Student: The target is a DUF1877 family protein from a Planctomycetales bacterium.

Target sequence: MSVESGLGRGAYIVLTREDAKELFSQEGDAAVRTVAERLRNSKKHIELDLVLECGTSWDPIHRALTDGTLNQDVEDFPLDHCVLGGKRLHEGKDFEAILIRPDIVPHVAAGMHDLKRAEFTERYMALDPAAYGKQPTEAEGDETWAMLKLIRQLFEDAGNEHAAVLFTVAR

Starting nanobody, numbered sequentially: EVKLVESGGGLVQPGGSLRLSCAASGSLSGFYVVGWYRQTPGKQRDLVADISNNGITRYGDSVKGRFTISRDNTKNTVYLQMNSLKPEDTAVYYCYGYSRGGDDYWGQGTQVTVSS

Modelled complex:
Amino acid sequence: MSVESGLGRGAYIVLTREDAKELFSQEGDAAVRTVAERLRNSKKHIELDLVLECGTSWDPIHRALTDGTLNQDVEDFPLDHCVLGGKRLHEGKDFEAILIRPDIVPHVAAGMHDLKRAEFTERYMALDPAAYGKQPTEAEGDETWAMLKLIRQLFEDAGNEHAAVLFTVAR
Amino acid sequence: EVKLVESGGGLVQPGGSLRLSCAASGSLSGFYVVGWYRQTPGKQRDLVADISNNGITRYGDSVKGRFTISRDNTKNTVYLQMNSLKPEDTAVYYCYGYSRGGDDYWGQGTQVTVSS
């Protein structure tokens, strides 16, 4: 059974050391999910611009930056770490909680910085509609690129603060 | 089981040089990023230098121009050439690796002391 792509709304969260420590101490998917959801909805984190809601754009971003699929195990560092490629904090497939450690965040940011708009657009427009579940369009491509730029800025800012980044989505 | 083992630390005069080595017990190709951090008592570990699997390097601000990181995949070893050493470089130096599975690995550390 495949998960319907693009239906889950994802978020990136910049983590303090205390946040990351708390997440690593959790046992089991339910406990990890509870902490991730709390951080995503934290008034403190939101007011400090530590939460970026990316909607469904994470799906076409991961596909375009890797192999056209939502494969979490593609080995294409650093771009495979933009969405699904980091340290998985979950065992099941009901949600994603993917951690990029502080020491790695700058490498992922550099990879996104080096990616040109034209290259991204070409990869996005080349997505197979059967695998992607819809026809790529220029309008969606432009929106997806705009979101990728915000994600890049979040990684750059997190890197400057020596912070980890969490990606999370419920599927 | 992968282990990272540092060597080359020691006592050196200001202005001197040292070359640190970090040997990986497994294949170095299994790491996306390898590098060096250092720690002085009472402080957090600070980046000294790291290098990605595609050759992109990063350096801490205080060591730019004096230190050089390199990797030799055939010897499964990462090197840190430290030139123009200052007393402020005195620290425990740790080898660091980030693997394909998203795990990190740390060596046991080697002491570098810069003193006259």

Tutor: All the structures and binding outcomes we discuss are computed predictions, not measurements.

Student: The first step combines Y32I, S52G and R58A. How does it compare with the starting design, our initial reference?

Tutor: It comes out far behind in the prediction, with no reliable binding arrangement. In the reference, binder Tyr32 in CDR1 rests against target Phe77 and His81. In CDR2, Ser52 only grazes target His107, while Arg58 lies against target Pro106 and His107 and hydrogen-bonds to His107 and the Asp103 backbone. Shrinking all three probably removes too much surface, but their effects can't be separated.

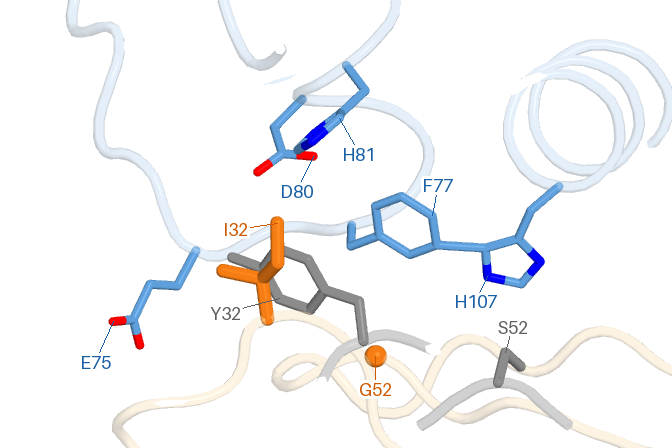
Y32I and S52G near target Phe77, His81 and His107, with old side chains gray, new ones orange and target residues blue. In every panel, a dashed line is a polar contact in that particular model; the text follows the consensus of the predictions, so the two can differ.

Student: What about Y98F, in CDR3?

Tutor: That is predicted to impair binding. Binder Tyr98 hydrogen-bonds to target His81 and packs against it and Ile104. Phenylalanine keeps target Ile104 and picks up Arg101, but loses His81. The two side chains differ only by a hydroxyl, so that hydrogen bond probably matters.

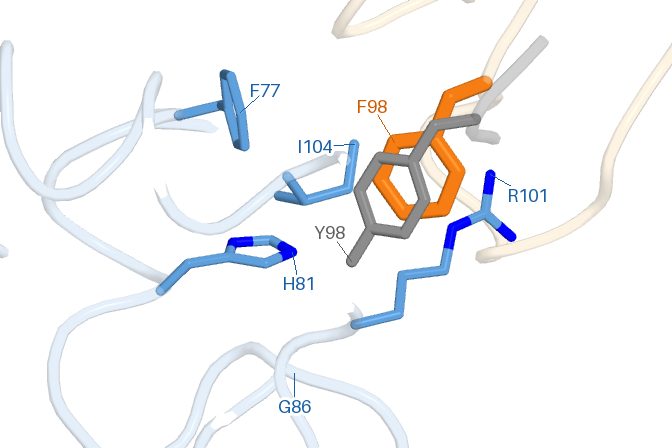
Y98F with target His81, Arg101 and Ile104.

Student: And D50Q, in CDR2?

Tutor: It is predicted to be very harmful. Binder Asp50 hydrogen-bonds to target His107, and with glutamine the complex has no dependable placement. Glutamine can form hydrogen bonds too, so its longer, flexible side chain may simply fit this spot poorly.

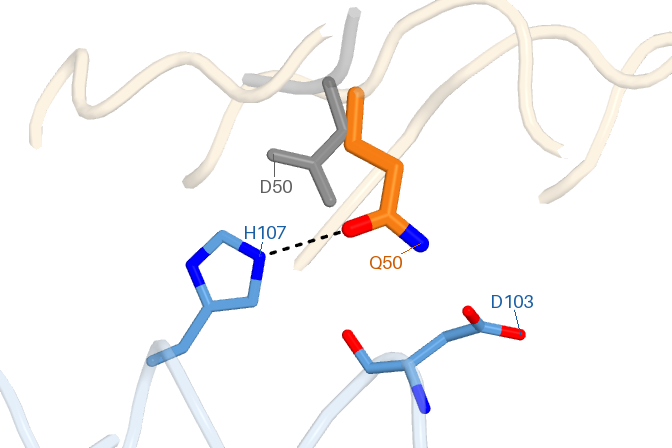
D50Q beside target Asp103 and His107.

Student: How does V33I do together with I56V?

Tutor: The pair comes out ahead in the prediction and becomes the reference. Binder Ile33 in CDR1 covers the same target residues as valine: Phe77, Ile104 and His107. In CDR2, Ile56 only brushed target His107, whereas Val56 packs against target Ala110. Binder Arg100 also gains a hydrogen bond to the target's Glu75 backbone, though some other contacts go. Neither mutation can claim the gain alone.

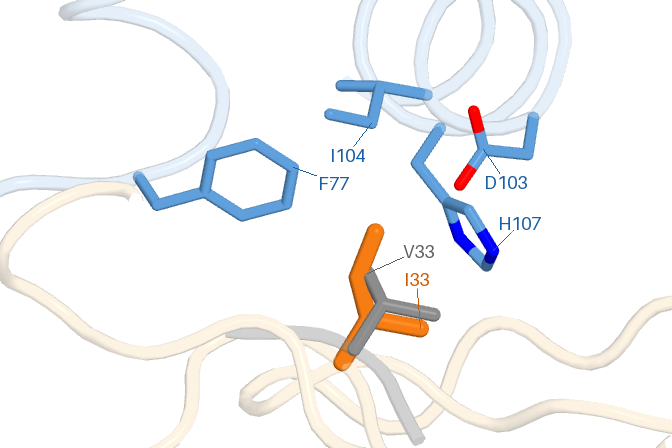
V33I among target Phe77, Ile104 and His107.

Student: What happens with Y32L and D104Y?

Tutor: They are predicted to impair binding severely, and no trustworthy complex emerges. The binder gives up the Tyr32 ring beside target Phe77 and His81, along with the salt bridge from its CDR3 Asp104 to target Arg101. Either loss could be responsible.

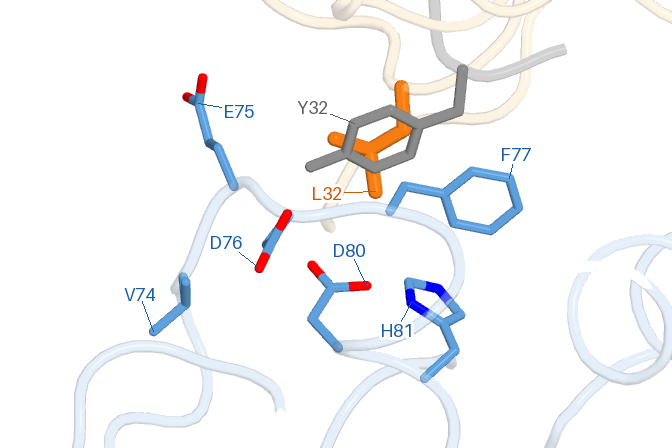
Y32L near target Glu75, Phe77 and His81.

Student: And Y32L by itself?

Tutor: It also falls far behind in the prediction, again without a settled binding position. So this mutation is enough to do the damage. Leucine is hydrophobic, but the target's Phe77 and His81 rings seem to need tyrosine's broad, flat surface.

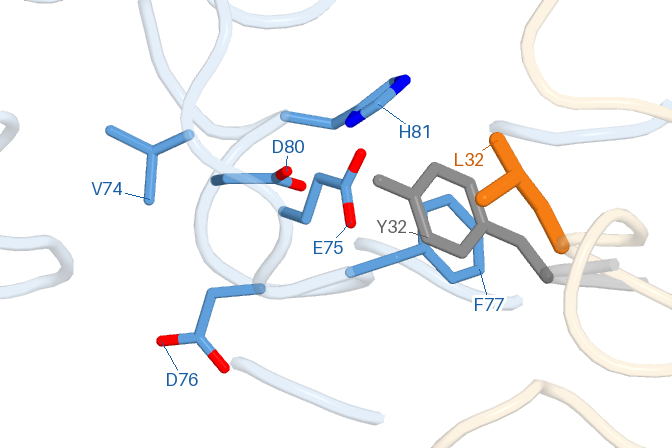
Y32L alone, with target Phe77, Asp80 and His81.

Student: What do D50S and I51N do in CDR2?

Tutor: Together they are predicted to be very harmful, leaving the binder's placement uncertain. Serine may be too short to replace the bond from binder Asp50 to target His107. Binder Ile51 hardly meets the target, but this position usually faces the nanobody's core, where asparagine could unsettle the loop.

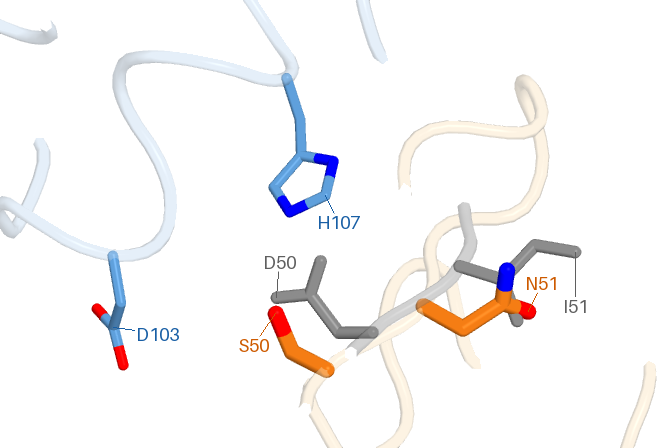
D50S and I51N near target Asp103 and His107.

Student: How about D50H with R58I?

Tutor: This step is predicted to improve binding, and both mutations are carried forward. Binder His50 keeps a hydrogen bond to target His107, and also packs against target Asp103 and bonds to its backbone, as Arg58 did. Binder Ile58 gives up arginine's hydrogen bonds but still lies against target Pro106 and His107, a suitable setting for a nonpolar side chain. The two may complement each other, though neither is tested alone.

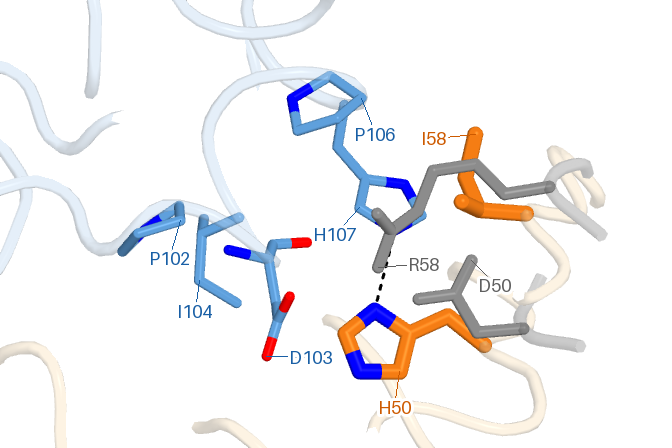
R58I and D50H with target Asp103, Pro106 and His107.

Student: What is the outcome for I33K, Y96F and G102Y?

Tutor: They land far behind in the prediction, with no convincing docking. I33K puts a charge against the largely nonpolar patch around target Phe77 and Ile104. In CDR3, Y96F removes the hydroxyl bonded to target Arg101, and G102Y adds a bulky ring near target Gly86 and Lys87. Any of these could contribute.

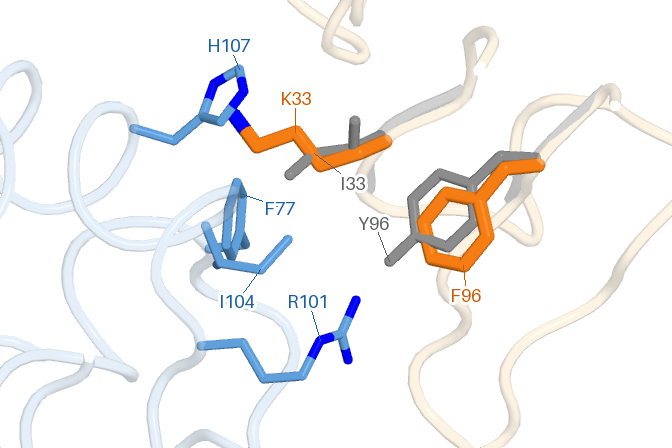
I33K and Y96F laid onto the earlier design's pose, with target Phe77, Arg101, Ile104 and His107.

Student: And H50F with Y98H?

Tutor: That pair is predicted to be very harmful, and the binding geometry is unresolved. Phenylalanine cannot make binder His50's side-chain hydrogen bonds to target Asp103 and His107. Histidine at binder position 98 is shorter than tyrosine and may not reach target His81.

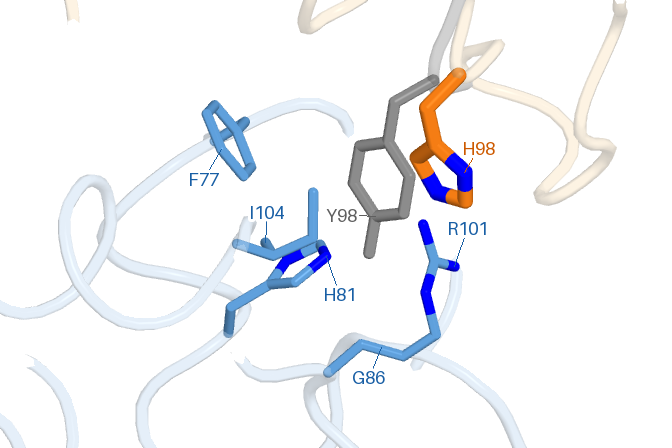
Y98H laid onto the earlier design's pose, with target His81, Arg101 and Ile104.

Student: What does I33V, a return to the original residue, do?

Tutor: It is predicted to be helpful and gives us a new reference. Binder Val33 still meets target Phe77 and His107, although here it loses isoleucine's contact with target Ile104. The contacts don't explain the gain. It suggests the earlier benefit may have come from I56V, but the neighbors have changed since.

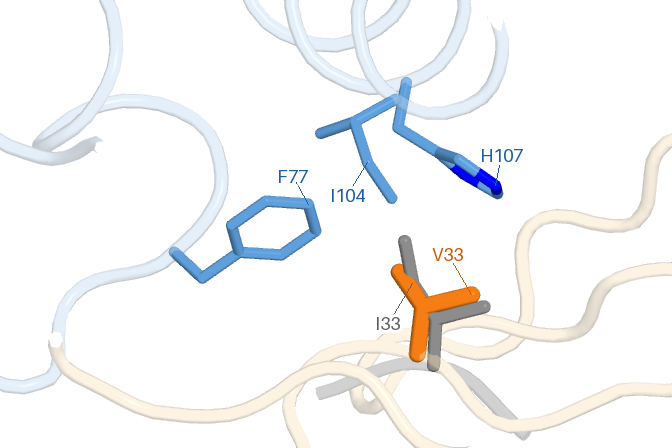
I33V with target Phe77, Ile104 and His107.

Student: How do S52T and Y98L fare?

Tutor: They are predicted to impair binding badly, yielding no credible complex. Binder Ser52 only skims target Phe77 and His107, while Tyr98 packs against target Phe77, His81 and Ile104. Leucine has neither its ring nor its hydroxyl, making Y98L the likelier cause, though threonine might also crowd the site.

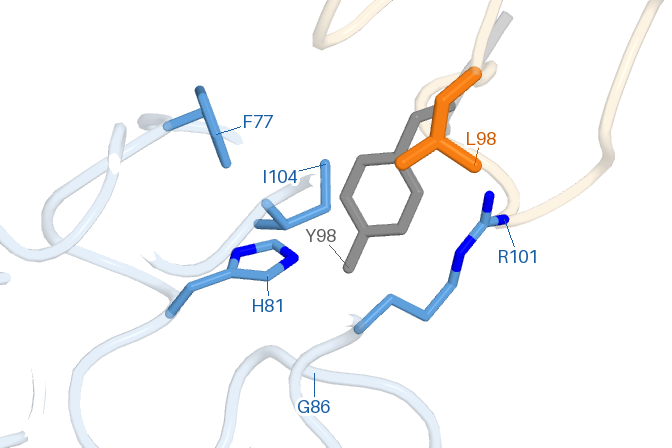
Y98L with target Phe77, His81 and Ile104.

Student: What about Y98F, G101R and D104I, all in CDR3?

Tutor: The combination comes out far behind in the prediction. Binder Phe98 retains only target Ile104, losing Phe77 and His81. The binder's new Arg101 finds no consistent partner, and its Ile104 packs against target Arg101 in place of aspartate's salt bridge. Y98F already costs something alone, but the other mutations may add to the loss.

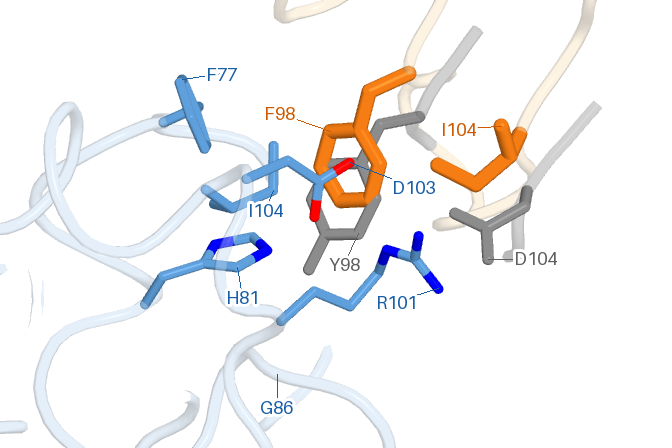
Y98F and D104I with target His81, Arg101 and Ile104.

Student: And R100K, in the same loop?

Tutor: It is predicted to be harmless, with no clear gain, so the reference stays. Binder Lys100 preserves arginine's salt bridge to target Glu75 and also packs against it. Either positive side chain seems to serve.

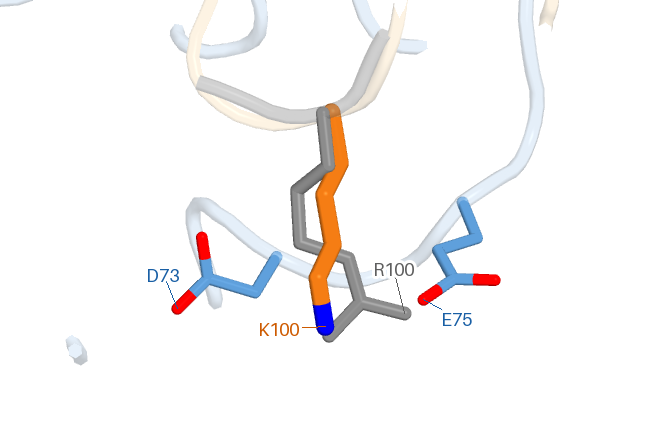
R100K near target Asp73 and Glu75.

Student: What if R100K comes with G102K and D104I?

Tutor: That comes out ahead in the prediction, and all three join the reference. Binder Gly102 made only glancing contact, but Lys102 forms a salt bridge with target Asp73 and packs against target His81, Gly86 and Lys87. It also hydrogen-bonds to the target's Gly85 backbone and, through its own backbone, to target Arg101. Binder Lys100 holds target Glu75, and binder Ile104 trades a salt bridge for packing on target Arg101.

R100K alone changes little, so Lys102's long, charged reach is an attractive explanation, but D104I may share the credit.

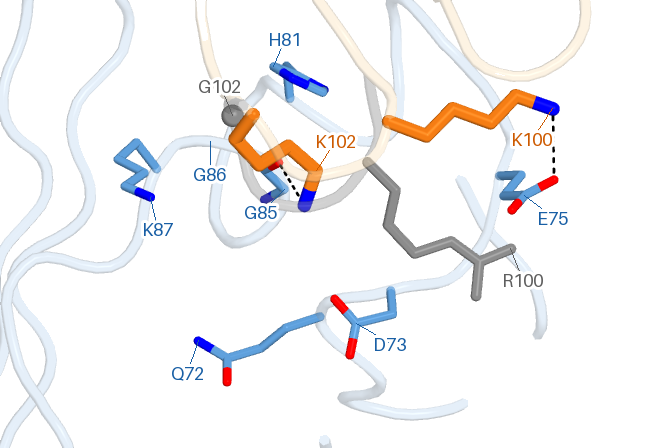
G102K and R100K with target Asp73, Glu75, His81 and Gly85.

Student: What does Y98H do on its own?

Tutor: It is predicted to be very harmful. Binder His98 keeps target Arg101 and Ile104 and gains a hydrogen bond to target Asp103, but loses His81. Binder Lys102 also loses target Asp73 and His81. Tyrosine may therefore help position the CDR3 loop as well as making its own contacts.

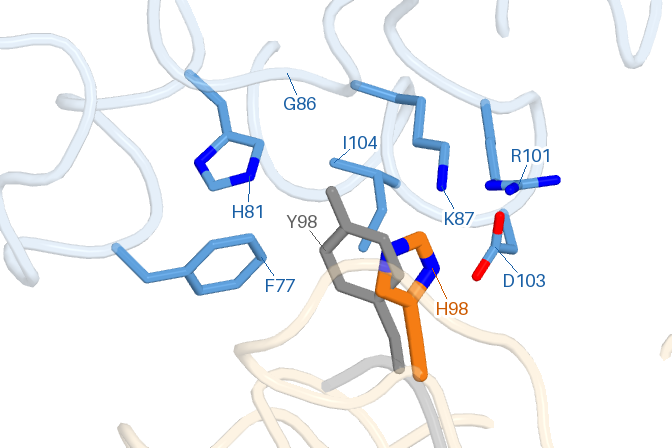
Y98H with target His81, Arg101, Asp103 and Ile104.

Student: And Y98S with D103S?

Tutor: They finish far behind in the prediction, without a well-defined complex. Serine at binder position 98 has a hydroxyl but lacks the ring that carries it to target His81. D103S also removes the binder's CDR3 salt bridge to target Lys87, so the blame can't be divided.

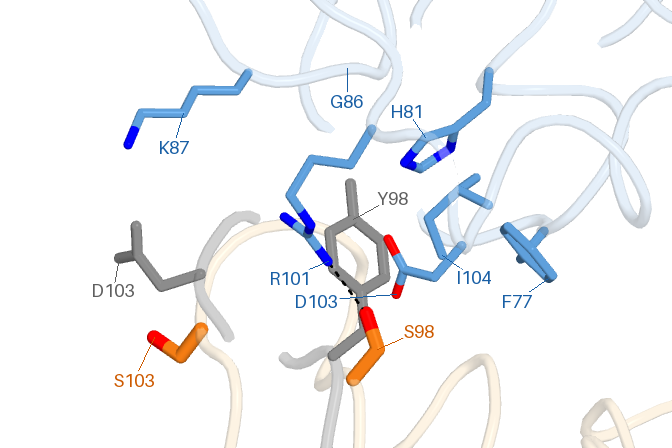
Y98S and D103S near target His81, Lys87 and Arg101.

Student: Which design is best overall?

Tutor: The one carrying D50H, I56V, R58I, R100K, G102K and D104I. It comes out far ahead of the start in the prediction, with a confidently modelled interface.

Its sequence: EVKLVESGGGLVQPGGSLRLSCAASGSLSGFYVVGWYRQTPGKQRDLVAHISNNGVTIYGDSVKGRFTISRDNTKNTVYLQMNSLKPEDTAVYYCYGYSKGKDIYWGQGTQVTVSS

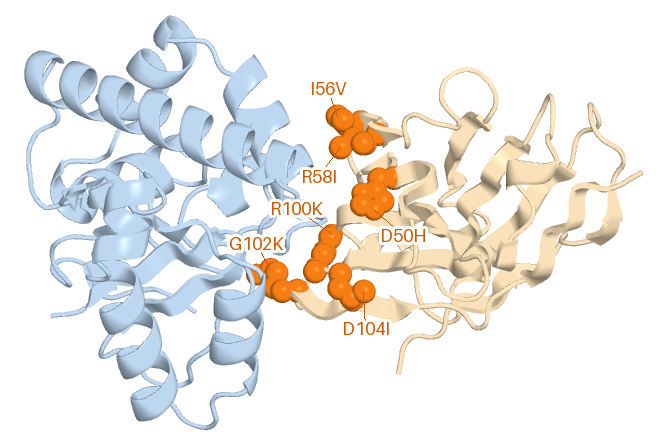
The whole final complex, with the target pale blue, the binder pale orange and side chains that differ from the start as orange spheres.

Student: So what does this target want from a binder?

Tutor: The predictions favor tyrosines at binder positions 32 and 98, covering the target's Phe77, His81 and Ile104 between them. Tyr98 appears to need both its ring and its hydroxyl for target His81. Nearby, compact, nonpolar valine suits binder position 33.

At the target helix bearing Pro106 and His107, they favor binder His50 for hydrogen bonding, paired with Ile58 for packing. Binder Tyr96 adds a hydrogen bond to target Asp103.

Along the target's loops, they favor matched charges: lysine or arginine at binder position 100 for Glu75, lysine at 102 for Asp73, and aspartate at 103 for Lys87. Binder position 104 can be nonpolar against target Arg101, at least alongside Lys102.

The clearest things to avoid are replacing Tyr98, or putting leucine at binder position 32 or glutamine at 50. A charge at 33 and serine or phenylalanine at 50 also look unfavorable, though they appear only alongside other mutations.